The starting design is a 112-residue nanobody that sets all three CDRs and part of its framework against a glyoxalase/bleomycin resistance protein/dioxygenase superfamily protein from Roseovarius tolerans.

Target: MLTFDPEQFRFHHIGVACRRIECEQRGWAALGYAPEGARFEDPLQGVAGIFMKGSGPRVELLEELPGSETLTPFLEVGTKMYHQAFEVPDLDRGMAHLQHYRAKALSPPKPAVAFGGRRVVFLMLPTRLIAELIEME

Starting design: EVQLVESGGGLVQAGGSLRLSCVASGITESIDVLAWYRQPPGNERDWVATIFQGLTMYADSVKGRFTVSRDNAKNTLYLQMNSLEPEDTATYYCWDLFDEIWGQGTLVTVSS

This is the structural model for those sequences.
């Protein structure tokens, strides 16, 4: 049994697939959301993004960089909110915990521009929900 | 029960191309997330690519050179390998993530 406490998964954001961030922002602004920080680009993930904060969960609006198809599967079927992200104090232990419950990493951990180079990893739960773990500093 | 069988490996010169196949048999309706791994001689298995429906992900070392695809009618996963380098020499394995089933592997040797 891993000694990882599930309460150490600290909610960070819901990932939102967008065709264009600018258009998506207007919808979120109507719900009282405002941008949080600057637009970023992450060539390793193939996306550009911006966070928005409001009275509900933080969202990360994401659009594809030119030549990227990272979000295409979600955009084609109309899946908007395609992942939930959590910060964890220890990425390897957080991964091991979820894998004990049969989650599968879709790829190895890699650094993310959105988090100043902190490592992230995407896992798929047995129900096909996509979870992102973000390594804390 | 699902079984995975890889084929298409062989000897190829650097700069060349190969297409690997992974044929699934048995109760294949449960197969939805598939991956390619490779094991260089004397080393651990390294992740190469994952496919789930239209979602494809690649290791940085192969991005732009390798393409994963799937033919659901034939229950077959493909790996198109272009611009091969000697460092691509490995046994290539097909992996069914959620059934946790490996294929037997197919050897790719890239000569300089």
């Amino acid at each position: 049994m891993l000694t990882f406490d599930p309460e150490q998964f600290r909610f960070h954001h819901i990932g939102v697939a967008c065709r264009r961030i600018e258009c998506e922002q207007r919808g979120w602004a109507a719900l009282g959301y405002a941008p949080e920080g600057a637009r970023f680009e992450d060539p390793l993930q193939g996306v550009a993004g911006i966070f928005m904060k409001g009275s509900g969960p933080r969202v990360e609006l994401l659009e594809e960089l030119p030549g990227s198809e990272t979000l295409t599967p979600f955009l084609e079927v109309g899946t908007k909110m395609y992942h939930q992200a959590f910060e964890v104090p220890d990425l390897d232990r957080g991964m091991a915990h979820l894998q004990h419950y049969r989650a599968k990493a879709l790829s190895p951990p890699k650094p993310a521009v959105a988090f100043g180079g902190r490592r992230v990893v995407f896992l798929m739960l047995p129900t096909r929900l996509i979870a992102e773990l973000i390594e804390m500093e | 029960e699902v079984q995975l069988v890889e084929s298409g490996g062989g000897l190829v010169q650097a700069g060349g191309s190969l297409r690997l196949s992974c044929v699934a048999s048995g109760i294949t309706e449960s197969i939805d997330v598939l991956a390619w791994y490779r094991q260089p001689p004397g080393n651990e298995r390294d992740w190469v690519a994952t496919i789930f429906q239209g979602l494809t992900m690649y290791a940085d070392s192969v991005k732009g050179r390798f393409t994963v695809s799937r033919d659901n009618a034939k229950n077959t996963l493909y790996l198109q390998m272009n611009s091969l380098e000697p460092e691509d020499t490995a046994t290539y394995y097909c992996w069914d993530l959620f059934d946790e089933i490996w294929g037997q592997g197919t050897l790719v040797t890239v000569s300089s």

Numbering runs sequentially along each chain, not by an antibody scheme. Structures and binding changes are all computed, and none is confirmed by measurement.

The binder's Phe98 lies against target Lys104, Met124, Leu125, Pro126 and Arg128. Binder Asp32 and Glu100 form salt bridges with Arg128 and Lys104, respectively, and binder Phe52 meets Met124. The binder's Trp47, Thr50 and Met57 line the target loop from Leu106 to Pro108. Each step edits the parent, the best design so far.

Step 1 puts leucine in place of Val33 and isoleucine in place of Met57, with no appreciable effect predicted. Leucine rests against target Leu106 and Met124, which valine only grazes, while isoleucine keeps target Leu106 but loses Ser107. Gain and loss may cancel. The parent stays.

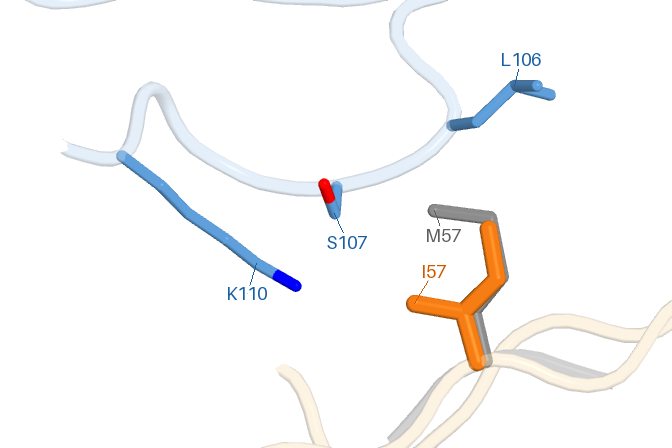
Isoleucine in place of Met57, with the old side chain gray, the new one orange, and target Leu106, Ser107 and Lys110 blue. Each close-up shows one of several predicted models, with close polar atoms joined by dashes; only those that persist from model to model count as bonds in the text.

For the step 2 variant, with tyrosine in place of Phe52 and arginine in place of Gly54, predicted affinity improves. Tyrosine keeps target Met124 and also reaches Arg128. Where glycine only brushes target Pro73, arginine forms a salt bridge with Glu76 in the same helix. Either addition could explain the gain, and both swaps enter the parent.

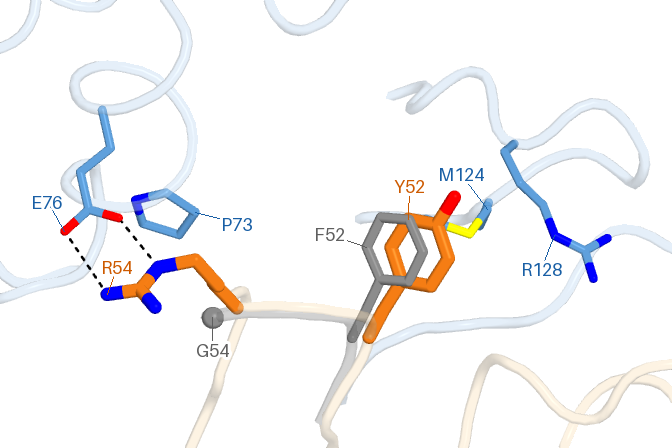
Tyrosine in place of Phe52 and arginine in place of Gly54, with target Pro73, Glu76, Met124 and Arg128.

With leucine in place of Val33 and tryptophan in place of Phe98, the step 3 binder is predicted to bind more tightly. Leucine turns glancing contacts into packing against target Lys104 and Leu106. Tryptophan meets the same residues as phenylalanine, perhaps covering them more fully. The backbone of binder Leu97 gains a hydrogen bond to Lys104, while binder Glu100 loses its packing there. Both swaps carry forward, with the credit unresolved.

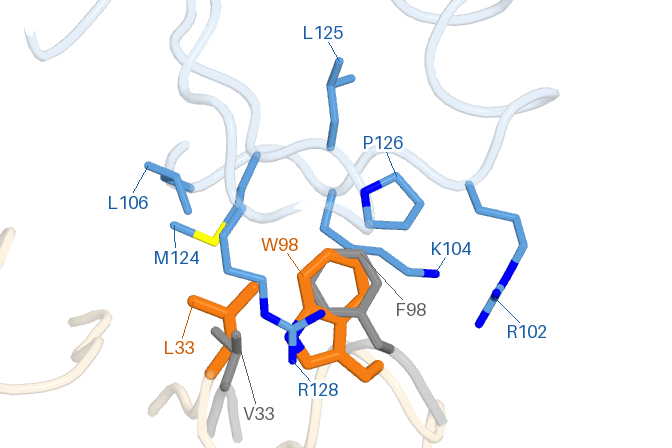
Tryptophan in place of Phe98 and leucine in place of Val33, near target Lys104, Leu106, Met124, Pro126 and Arg128.

Step 4, valine in place of Ser30 and tyrosine in place of Leu33, is computed as a probable large impairment. In the parent, serine skims target Arg128 and leucine fits against Lys104 and Leu106. The variant cannot be placed reliably, so crowding by the tyrosine ring is only a guess. Both swaps are dropped.

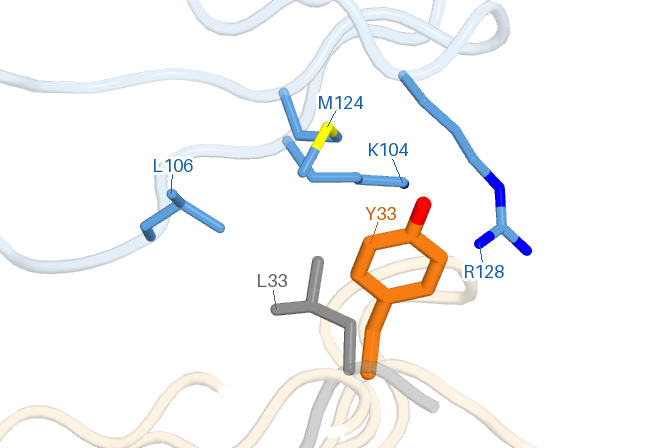
Tyrosine in place of Leu33, with target Lys104, Leu106, Met124 and Arg128.

Step 5 puts tryptophan in place of Leu97, and the prediction is strongly unfavorable. Leucine engages target Lys104 through packing and a backbone hydrogen bond, whereas the variant has no dependable binding position. A rigid, bulky ring may not fit so near that lysine. The parent keeps leucine.

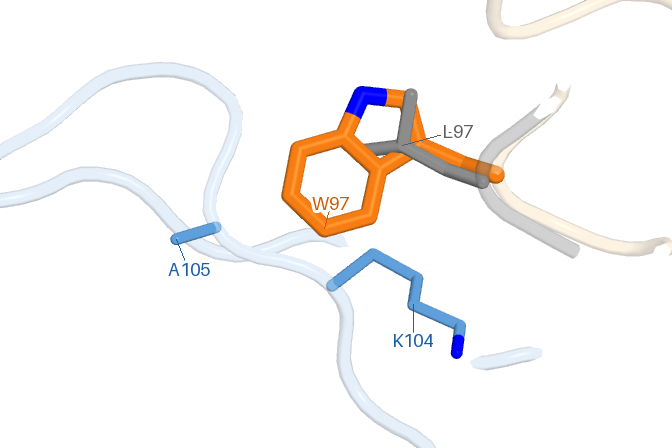
Tryptophan in place of Leu97, with target Lys104 and Ala105.

For the step 6 variant, with isoleucine in place of Leu33 and tryptophan in place of Leu55, predicted affinity declines sharply. Isoleucine keeps target Leu106 but trades Lys104 for Met124. Leu55 only grazes target Thr70, Pro73 and Ile130, whereas tryptophan presses against Phe74, Leu106 and Ile130. Binder Tyr58 gains a backbone hydrogen bond to target Lys110, but binder Tyr52 leaves Arg128 and Leu97 loses its bond to Lys104. The new contacts seem to displace more useful ones, and the parent stands.

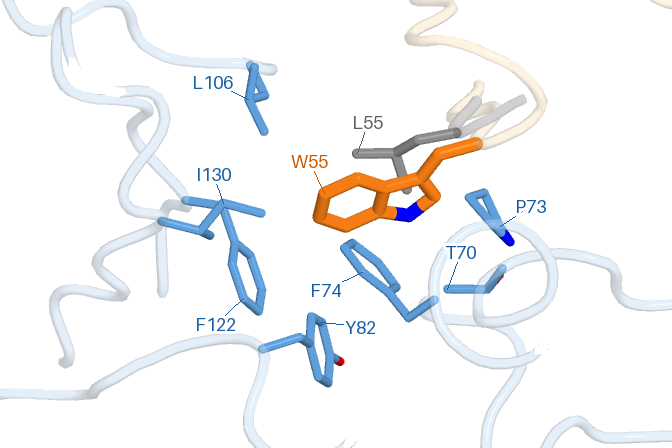
Tryptophan in place of Leu55, near target Thr70, Pro73, Phe74, Leu106 and Ile130.

With methionine in place of Leu97 at step 7, the modelled binder appears to hold the target more tightly. Both residues lie against target Lys104 and hydrogen-bond to it through the backbone, so the contacts do not explain the gain. A flexible, unbranched chain may simply settle better along the lysine. Met97 joins the parent.

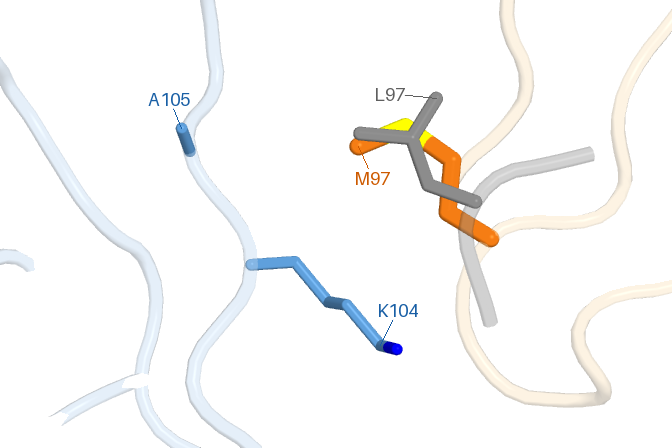
Methionine in place of Leu97, with target Lys104 and Ala105.

Step 8, proline in place of Ser30 and leucine in place of Met57, is computed as a probable wash. Proline gives up serine's faint touch on target Arg128, and leucine preserves methionine's contact with target Leu106. Little changes at the interface, and neither swap is kept.

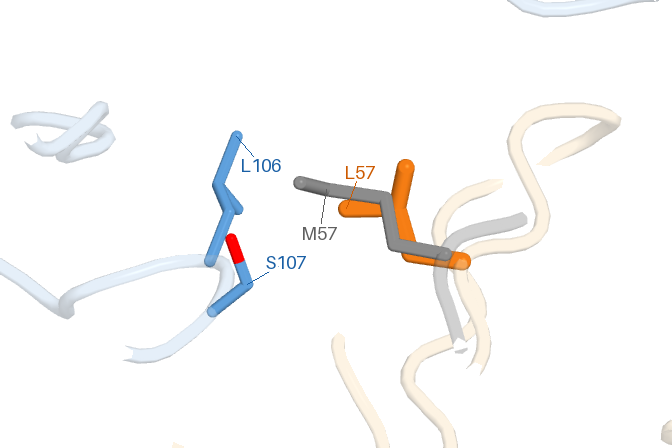
Leucine in place of Met57, with target Leu106 and Ser107.

Step 9 puts methionine in place of Thr50, which is predicted to be unfavorable. Threonine hydrogen-bonds to the backbone of target Leu106, while methionine, lacking a hydroxyl, only leans on that residue. Binder Lys63 also loses its hydrogen bond to the backbone of target Leu44. Nonpolar contact apparently does not repay these losses, so threonine stays.

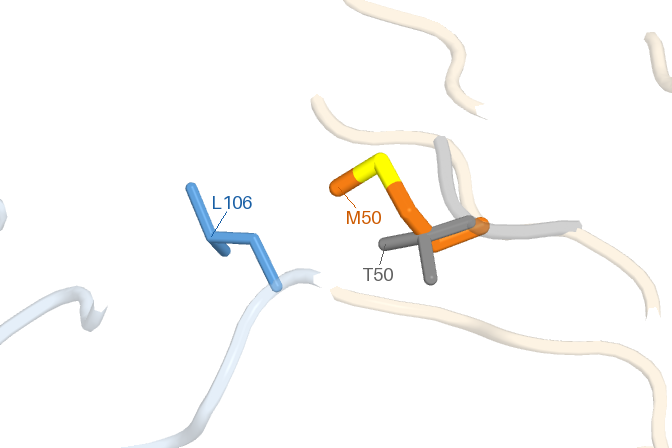
Methionine in place of Thr50, with target Leu106.

For the step 10 variant, with valine in place of Leu55 and arginine in place of Trp98, computed affinity falls steeply. In the parent, Leu55 now rests on target Pro73 and Trp98 covers the patch around target Met124. No trustworthy arrangement emerges for the variant. Target Lys104 and Arg128 may repel arginine, though the shorter valine could contribute. Both swaps are discarded.

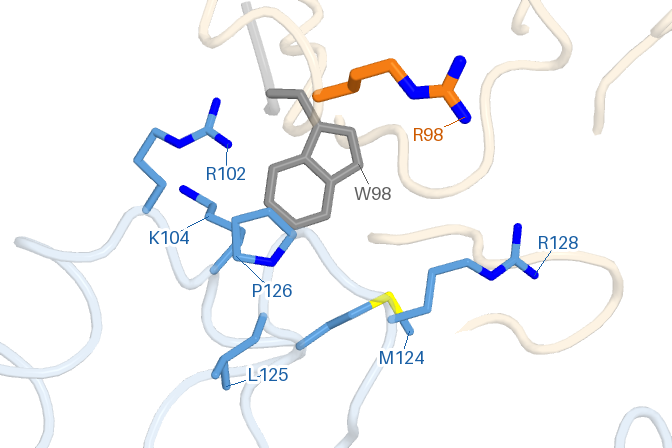
Arginine in place of Trp98, near target Arg102, Lys104, Met124 and Arg128.

With leucine in place of Ile31 at step 11, the binder is expected to bind about as tightly. Neither side chain makes lasting contact with the target, which probably explains the indifference. The parent is unchanged.

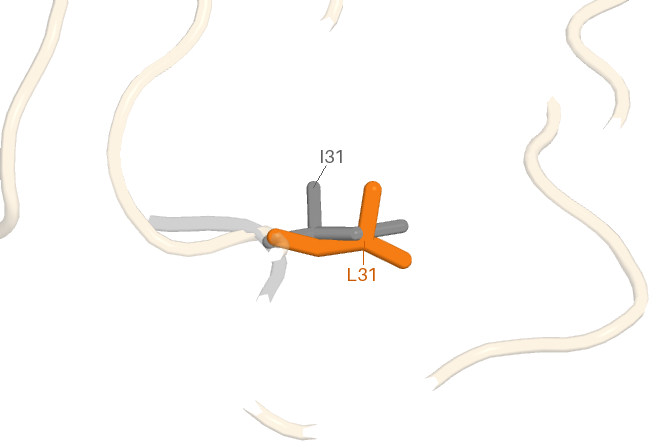
Leucine in place of Ile31, with no target residue near enough to draw.

Step 12, proline in place of Leu55 and tryptophan in place of Met57, is modelled as a probable impairment. Proline keeps target Pro73 and adds Phe74, tryptophan keeps target Leu106, and binder Thr50 gains packing against Leu106. These contacts do not account for the decline, which might reflect loop strain or excess bulk. Neither swap is retained.

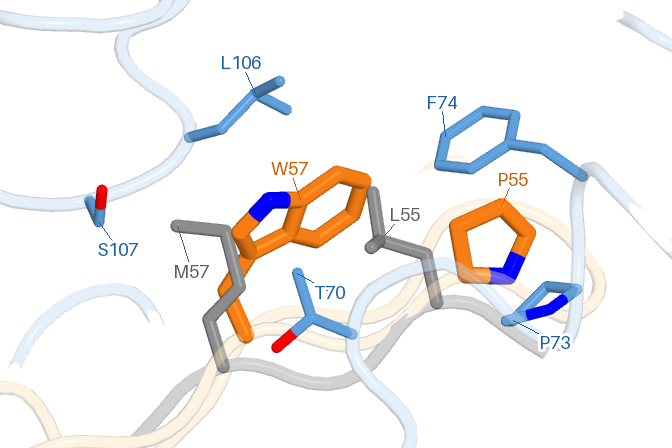
Proline in place of Leu55 and tryptophan in place of Met57, near target Pro73, Phe74 and Leu106.

Step 13 puts asparagine in place of Tyr52 and serine in place of Trp98, with a very unfavorable prediction. Both parent rings touch target Met124 and Arg128, and small polar replacements would probably leave that surface uncovered. The variant's placement is too uncertain to check this, and the rings stay.

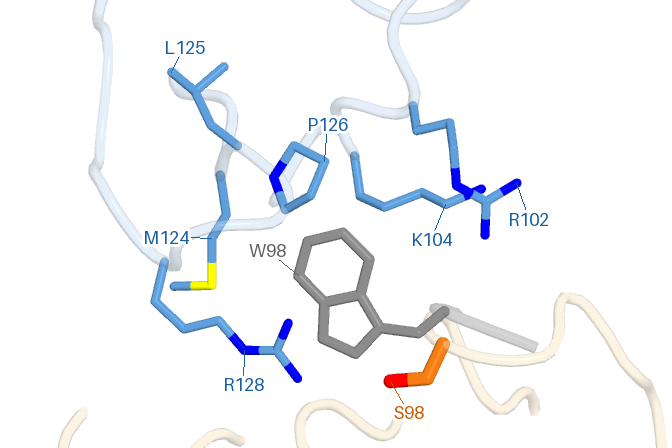
Serine in place of Trp98, laid onto the parent's pose, near target Lys104, Met124, Pro126 and Arg128.

For the step 14 variant, with glutamate in place of Thr50 and lysine in place of Trp98, predicted affinity drops heavily. No reliable complex forms in the model. Glutamate may forfeit threonine's hydrogen bond to target Leu106, while lysine would bring positive charge to the basic patch that tryptophan covers. Their effects cannot be separated, and the parent remains.

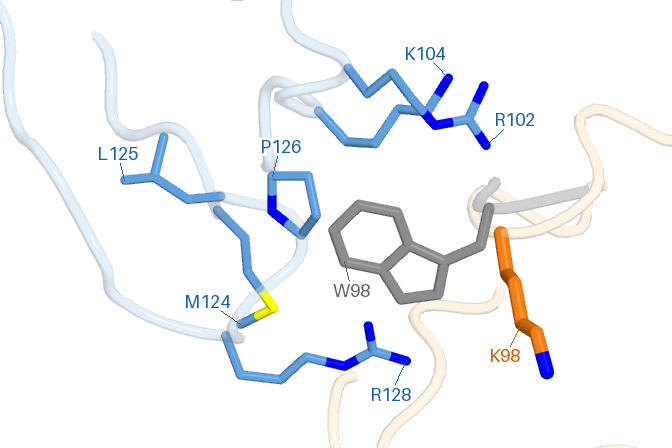
Lysine in place of Trp98, laid onto the parent's pose, near target Arg102, Lys104, Met124 and Arg128.

With phenylalanine in place of Asp32 and lysine in place of Arg54, the step 15 binder is predicted to bind far less tightly. In the parent, Asp32 pairs with target Arg128, and Arg54 lies on target Pro73 while pairing with Glu76. The variant's position is unresolved. Phenylalanine cannot form a salt bridge, and lysine keeps the charge with less reach, so either could contribute. Neither is kept.

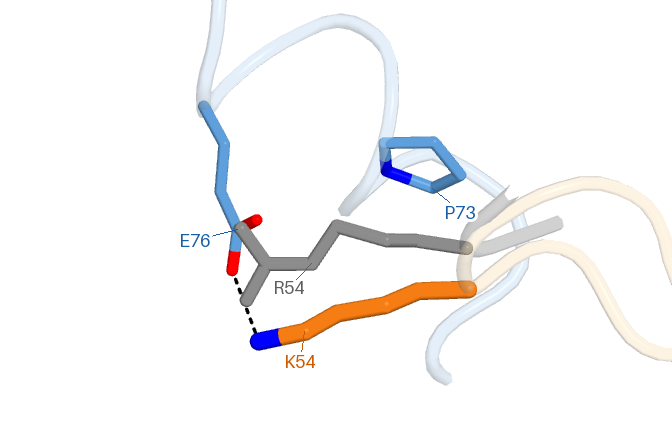
Lysine in place of Arg54, with target Pro73 and Glu76.

The best design overall is the parent from step 7, carrying Leu33, Tyr52, Arg54, Met97 and Trp98. It is predicted to bind far better than the start, with moderate confidence in its modelled interface.

Final design: EVQLVESGGGLVQAGGSLRLSCVASGITESIDLLAWYRQPPGNERDWVATIYQRLTMYADSVKGRFTVSRDNAKNTLYLQMNSLEPEDTATYYCWDMWDEIWGQGTLVTVSS

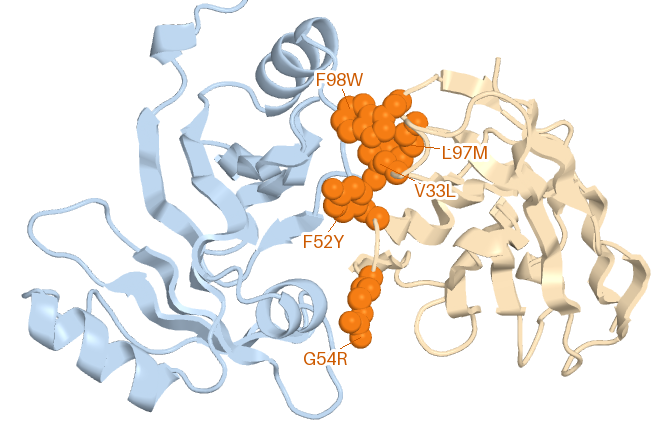
The whole final complex, with the target pale blue, the binder pale orange and side chains that differ from the start as orange spheres.

On this target, the predictions favor covering the hydrophobic surface at Leu106, Met124 and Pro126 while pairing the surrounding charges. In the binder, that means a large aromatic at 98, tyrosine at 52 and leucine at 33, each introduced alongside another swap, plus flexible methionine at 97, the only gain isolated. The favored design pairs binder Asp32, Glu100 and Asp60 with target Arg128, Lys104 and Lys110, respectively, and binder Arg54 with target Glu76. It also keeps binder Thr50 for its hydrogen bond and Trp47 against target Ser107 and Pro108.

Binder positions 31 and 57 appear to tolerate similar-sized aliphatic residues. The predictions disfavor tryptophan at 97 and methionine at 50. Less certainly, because those swaps come in pairs, they argue against aromatic bulk at 33, 55 or 57, small or positive residues at 98, and losing the acid at 32.